# A nanobody against a DUF4124 protein from Massilia glaciei

We start with a 117-residue nanobody that lies across a strand, a helix and a loop of its target, a DUF4124 domain-containing protein from Massilia glaciei. Every structure here, and every verdict on whether binding rises or falls, comes from computation rather than measurement.

The target sequence: MKKMLLLCLISMSGFASAADYQCKVYCQSGTTTVTVKADSKEDAAAKVDQQGDQICKNDSKGSASKETMRPEQCSRN

The starting nanobody: QVQLQESGGGLVEAGGSLRLSCLGSGLLSSFNAVGWFRQAPGKEREFVASIFWGVELTNYADSVKGRFTISRDNAKNTVYLQMSSLKPEDTAVYYCAGLDYSGNYVWGQGTQVTVSS

The two are predicted to dock like this:
């Protein structure tokens, strides 16, 4: 019973639809806002962190550092 | 090295729309991101929009949010910039740029967009 319920929950989680999340990103060069498809604020923040510092690169020069995301920096559109 | 070719620029009245295309000589998915920059006469080149291939993350300059939409079509190896509600201030040469995983840009030759009042 518990094993069947756990397997069903895992399977149902795999079919969840993503939504657009708008995330505020703190870069060394300033603040920017990005949109990412995610299942939750937590997922959105993790995806922004996975993309890394290149999110903060808005010109042909140099690199910019990104602060680690917190979920409250993201909101569903 | 992948070469980028922009198309779709032209003359349009204020309030109008244009769609820019960026086609690669090789797979655009080899870039970490593809984006659009623009440069008006006598001004510095400025960021417009980008789309990252990994998690499909989009980013826009504040001046174009709500009016411009970046998208990709992997089957056509193309990135688009849909521009709507165009203003004379949007007049510029628009460049497609690929950001590789080393943090270097590859640039297209640019396409002129002119918005008349």

Numbering runs sequentially along each chain, without an antibody scheme. The nanobody's CDR2 covers the strand and helix: F52, V55 and L57 provide packing, while T58 pairs backbone to backbone with the target's T35. N32 in CDR1 hydrogen-bonds to the target's Q51 and Q54. CDR3 reaches the target's Q54 and K57, and the framework residues F37, F47 and W107 rest against the target's loop at N58 to S60.

Each step mutates the best design so far, which we call the reference. Mutations always belong to the nanobody.

## CDR3 and the end of the target helix

Step 1. With L28→T/L99→Y applied, binding is predicted to be enhanced. Position 28, in CDR1, has no stable contact before or after. In CDR3, L99 lies against the target's Q54 and K57, whereas the tyrosine only grazes Q54. Elsewhere, V55 gains the target's Q50 and Q51, E56 forms a backbone hydrogen bond with the target's K37, and N32 loses its bond to Q51. The gain may reflect a resettling of CDR2, but neither mutation can take the credit alone. This variant becomes the reference.

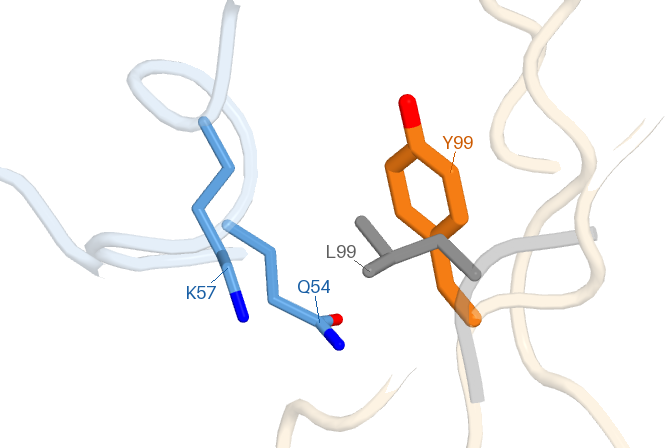
L99→Y beside the target's Q54 and K57, with the old side chain gray, the new one orange and target residues blue. Only one of the repeated predictions is pictured each time, with dashes for its possible hydrogen bonds; some don't hold up in repeat predictions, and the text doesn't count them.

Step 2. Here's my read on T58→G/Y99→S/G103→M/Y105→F: probably a large loss in predicted affinity. The variant has no reliable modelled pose, so we can reason only from the old contacts. T58 pairs with the target strand, and G103 and Y105 both hydrogen-bond to the target's K57. Glycine could loosen the strand pairing, methionine could crowd CDR3, and phenylalanine lacks tyrosine's hydroxyl. Serine also removes the ring near the target's Q54. We keep the reference.

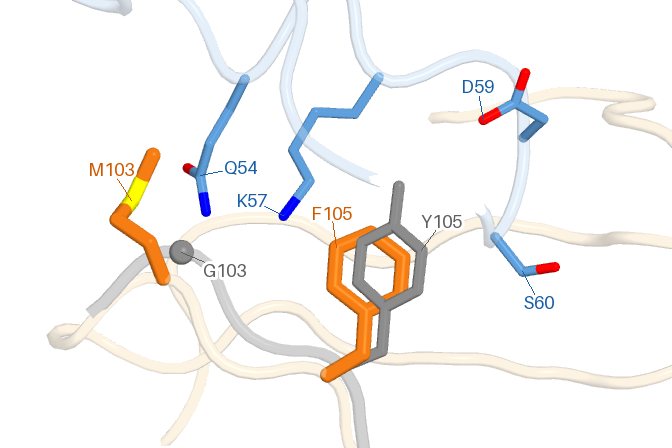
G103→M/Y105→F laid onto the reference pose, near the target's Q54, K57, D59 and S60.

Step 3. Against the target, Y99→K/Y105→K makes for a much worse predicted binder. No convincing pose emerges. Y99 touches the target's Q54 only lightly, but Y105 rests on the target's K57 and bonds to its backbone. Trading two rings for flexible, positive side chains beside a target lysine plausibly costs packing and adds repulsion.

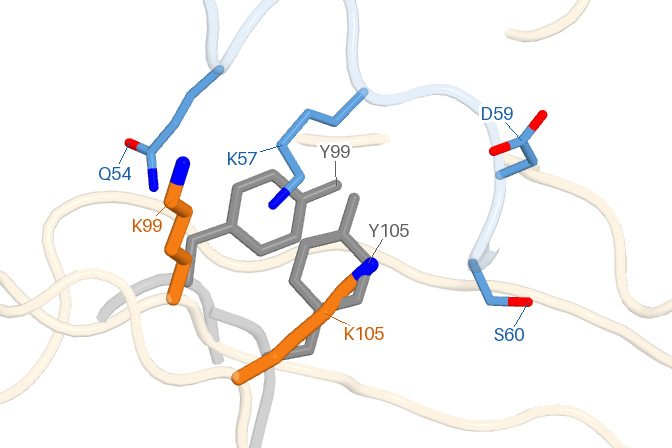
Y99→K/Y105→K placed on the reference pose, with the target's Q54, K57, D59 and S60.

## The helix face and the neighbouring strand

Step 4. So, N32→E/F52→M versus the reference: the variant is expected to bind far more weakly. Its placement is uncertain. In the reference, N32 hydrogen-bonds to the target's Q54, and F52 covers the target's Q51, Q54 and I55. Glutamate is longer than asparagine and cannot donate a side-chain hydrogen bond, while methionine lacks a broad, flat face. Either could unsettle the hold on the helix.

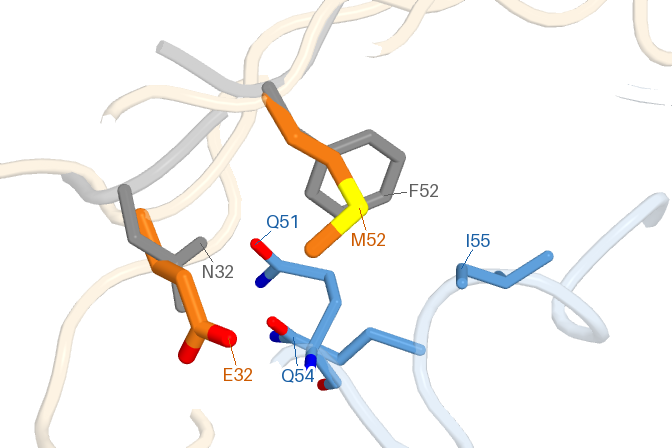
F52→M/N32→E overlaid on the reference pose, beside the target's Q51, Q54 and I55.

Step 5. Our model suggests that V55→I/Y99→I severely hinders recognition of the target. It finds no dependable arrangement for the pair. V55 sits against the target's K47, Q50 and Q51, and isoleucine adds just one carbon, while Y99 has little contact to lose. The old contacts do not explain so large a drop.

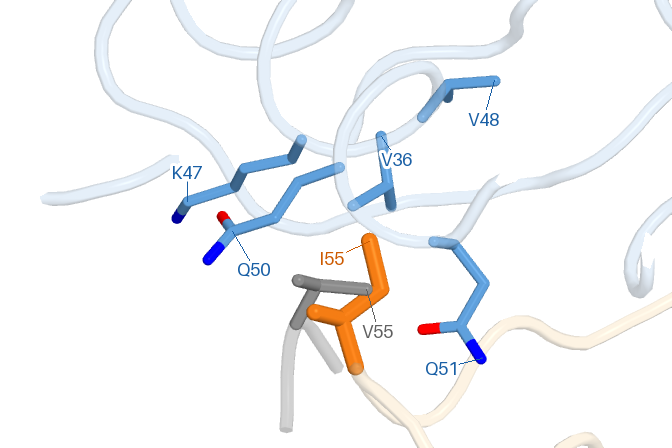
V55→I among the target's V36, K47, V48, Q50 and Q51.

Step 6. The predicted affinity of the L57→D/D100→Y variant, set against the reference, comes out far behind. The pose is unresolved. L57 normally nestles among the target's V34, V36 and I55, a greasy patch where burying aspartate would be costly. That is the likelier culprit, since D100 binds the target's Q54 through the backbone, although tyrosine there could also reshape CDR3.

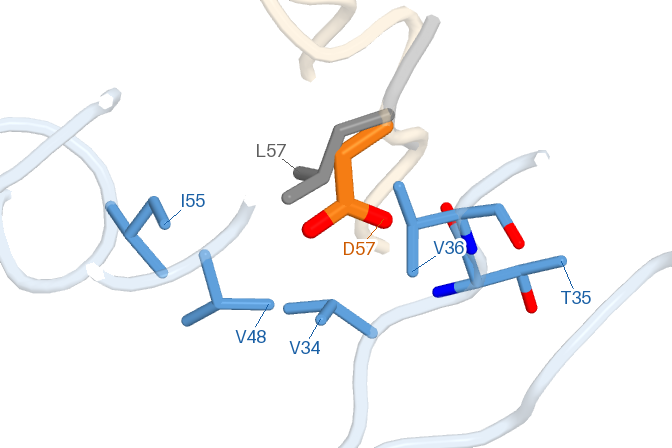
L57→D laid onto the reference pose, facing the target's V34, T35, V36, V48 and I55.

Step 7. With W53→L/Y99→L applied, modelled binding is sharply reduced. We get no trustworthy pose. W53 has no lasting target contact, and leucine at 99 restores the starting residue, which sat against the target's Q54 and K57. Perhaps the tryptophan supports the shape of CDR2, but the contacts cannot tell us.

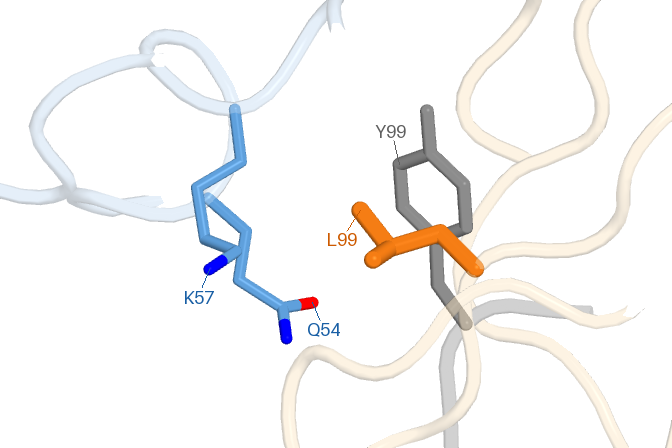
Y99→L next to the target's Q54 and K57.

Step 8. My read on V55→Y/L57→F/T58→S/Y99→F: probably a steep fall in computed affinity. The complex cannot be modelled with confidence. Two rings enter CDR2, one by the target's K47, Q50 and Q51 and one where leucine fits against the target's V34, V36 and I55. Serine removes a branch at the strand pairing, and position 99 loses its hydroxyl. Crowding at 57 is one possible cause among several.

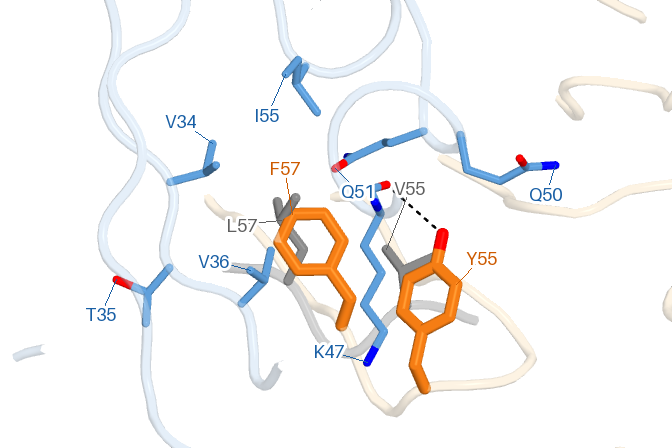
L57→F/V55→Y with the target's V34, T35, V36, K47, Q50, Q51 and I55.

Step 9. F52→L/Y105→D makes for a far poorer binder, by prediction. No clear binding mode remains. Both mutations remove an aromatic ring, one from the target's Q51, Q54 and I55, the other from the target's K57. Aspartate might seem a natural partner for lysine, but it is probably too short to replace tyrosine's packing and its reach to the backbone.

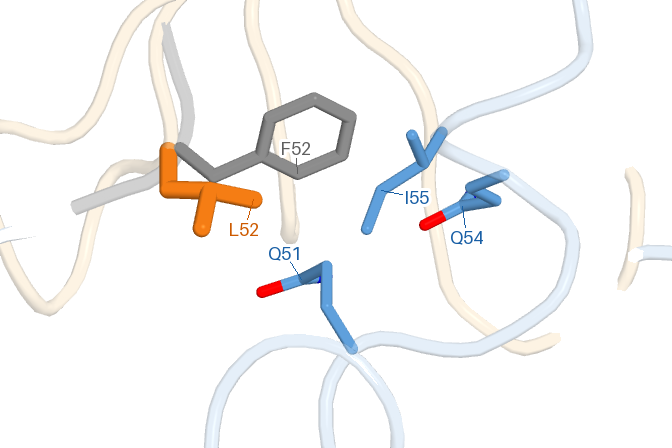
F52→L set on the reference pose, against the target's Q51, Q54 and I55.

Step 10. Take F52→Y/E56→P/L57→Y/G103→D versus the reference: the variant is computed to bind much more weakly. Again, its position is uncertain. Proline has no backbone NH and restricts the chain where E56 pairs with the target's K37. The tyrosines bring hydroxyls toward the helix and the hydrophobic patch, and aspartate adds charge where G103 bonds to the target's K57. We cannot separate these effects.

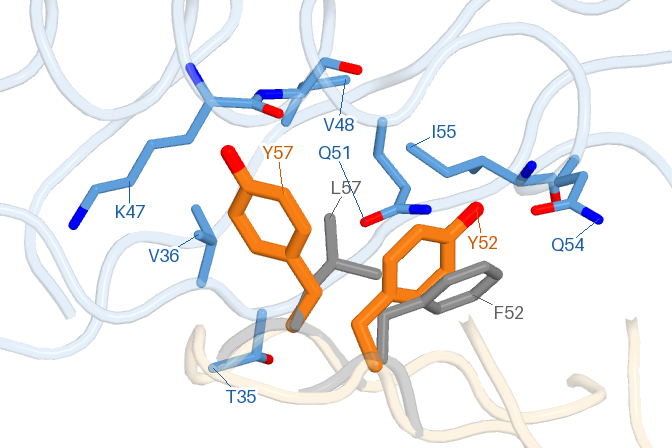
L57→Y/F52→Y overlaid on the reference pose, with the target's T35, V36, K47, V48, Q51, Q54 and I55.

## CDR2 and CDR3 along the helix

Step 11. Our model suggests that G54→K/V55→F/N59→I/G103→N enhances recognition of the target. Where glycine had no stable contact, K54 brushes the target's Q50 and Q51. F55 lies on the target's K47 and Q50, giving up valine's contact with Q51, which L57 picks up. I59 trades a hydrogen bond to the target's T32 for packing on the target's I55, while keeping V34. In CDR3, N103 retains the backbone bond to the target's K57 and adds a hydrogen bond to the target's Q54.

Fuller hydrophobic coverage and a well-matched amide plausibly outweigh the loss of E56's contacts with the target's K37. All four mutations share the credit and go into the new reference.

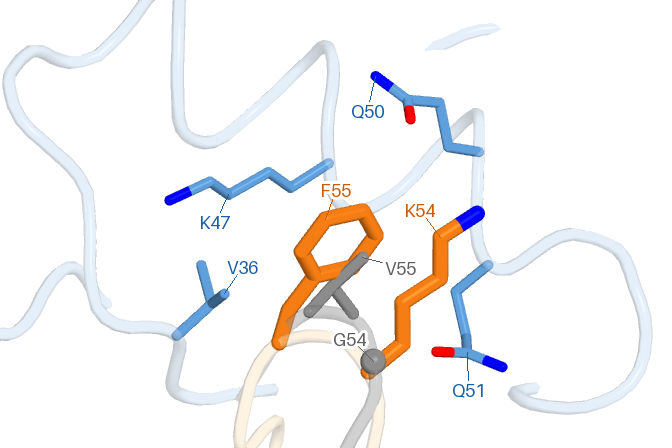
V55→F/G54→K beside the target's V36, K47, Q50 and Q51.

Step 12. The expected affinity of F52→L/F55→Y/L57→A/N104→Y falls far behind that of the reference. Here we do have a pose. L52 still touches the target's Q51 and Q54 and adds I55. Y55 keeps its packing and hydrogen-bonds to the target's Q50, K54 gains a backbone bond to the target's Q51, and position 104 stays out of contact. But where L57 reaches the target's V34, V36, V48, Q51 and I55, alanine keeps only V36, and N103 loses its bond to Q54. The new hydrogen bonds apparently cannot make up for these losses.

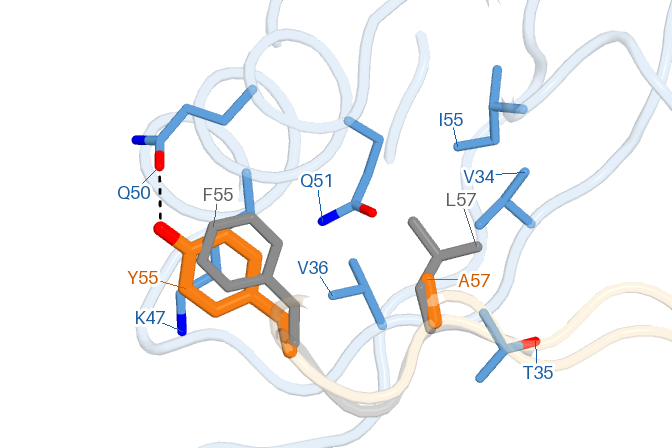
F55→Y/L57→A with the target's V34, T35, V36, K47, Q50, Q51 and I55.

Step 13. With S50→N/L57→W applied, binding is predicted to drop steeply. The variant finds no settled pose. S50, in CDR2, hydrogen-bonds to the target's N58, and the longer asparagine may not fit that spacing. Tryptophan may likewise overfill the space leucine occupies between strand and helix. We stay with the reference.

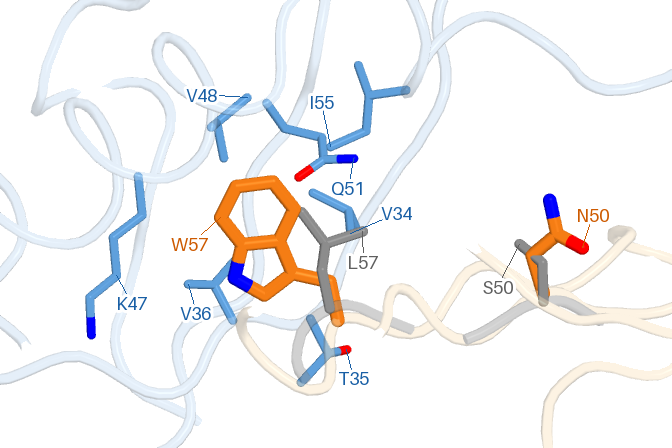
L57→W/S50→N placed on the reference pose, with the target's V34, T35, V36, K47, V48, Q51 and I55.

Step 14. Here's my read on F55→Y/Y99→E: probably a large drop in predicted affinity. Yet the new contacts look attractive. Y55 keeps the target's K47 and Q50 and adds a hydrogen bond to Q50, while E99 exchanges tyrosine's packing on the target's Q54 for a salt bridge with the target's K57. Polar groups must shed water to form such bonds, which may cancel the benefit, but the contacts alone do not account for the drop.

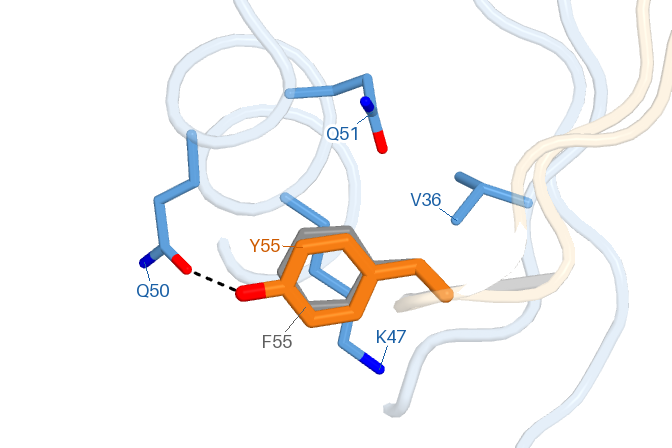
F55→Y near the target's V36, K47, Q50 and Q51.

Step 15. Against the target, F52→L/Y99→F makes for a much weaker binder in the model. L52 keeps the target's Q51 and Q54 and adds I55, while the ring at 99 shifts from the target's Q54 to K57. K54 gains a hydrogen bond to the target's Q50. Meanwhile, F47 leaves the target's N58, L57 leaves the target's V34, and N103 loses its bond to Q54. Such scattered losses suggest that the whole nanobody sits less snugly.

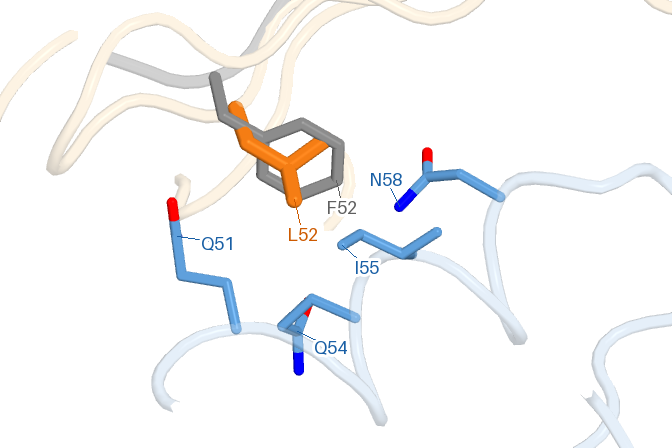
F52→L beside the target's Q51, Q54, I55 and N58.

Step 16. So, Y99→L versus the reference: the variant is predicted to bind more tightly. Tyrosine rests only on the target's Q54, while leucine spans Q54 and K57. F52 also regains the target's I55, and D100 its backbone bond to Q54. Leucine's compact shape seems to let its neighbours settle, and this time the mutation stands alone, so we carry it forward with the credit. That casts suspicion on W53→L in step 7 and suggests tyrosine may not have driven the gain in step 1, though the backgrounds differ.

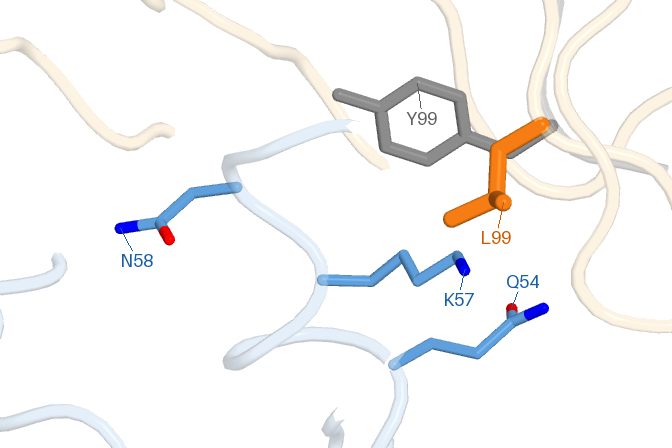
Y99→L with the target's Q54, K57 and N58.

## The whole interface

That variant is the best design overall, with a confidently modelled interface and far better predicted binding than the start. It carries L28→T/G54→K/V55→F/N59→I/G103→N, with position 99 back at its original leucine.

The final nanobody: QVQLQESGGGLVEAGGSLRLSCLGSGLTSSFNAVGWFRQAPGKEREFVASIFWKFELTIYADSVKGRFTISRDNAKNTVYLQMSSLKPEDTAVYYCAGLDYSNNYVWGQGTQVTVSS

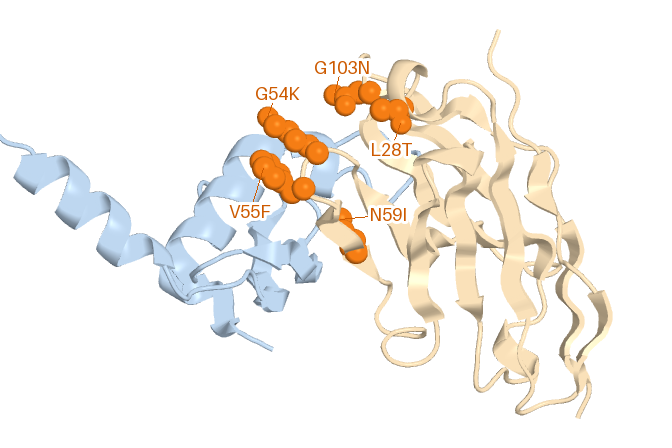
The final complex, with the target pale blue, the nanobody pale orange and the side chains that differ from the start as orange spheres.

What does this target want? The predictions favor hydrophobic side chains between its strand and helix: L57 and I59 of the nanobody cover the patch around the target's V34 and I55, with T58 pairing to the strand's backbone. Along the helix, they favor phenylalanines at 52 and 55. Around the target's Q54 and K57, they favor leucine at 99, asparagines at 32 and 103, a backbone bond from D100 and tyrosine at 105, while framework F47 rests on the target's N58.

They disfavor designs that shrink, charge or enlarge L57, replace F52 or Y105, or put a charge at 99, although all those mutations came with others. And an extra hydrogen bond or salt bridge is no promise of tighter predicted binding when packing is lost along the way.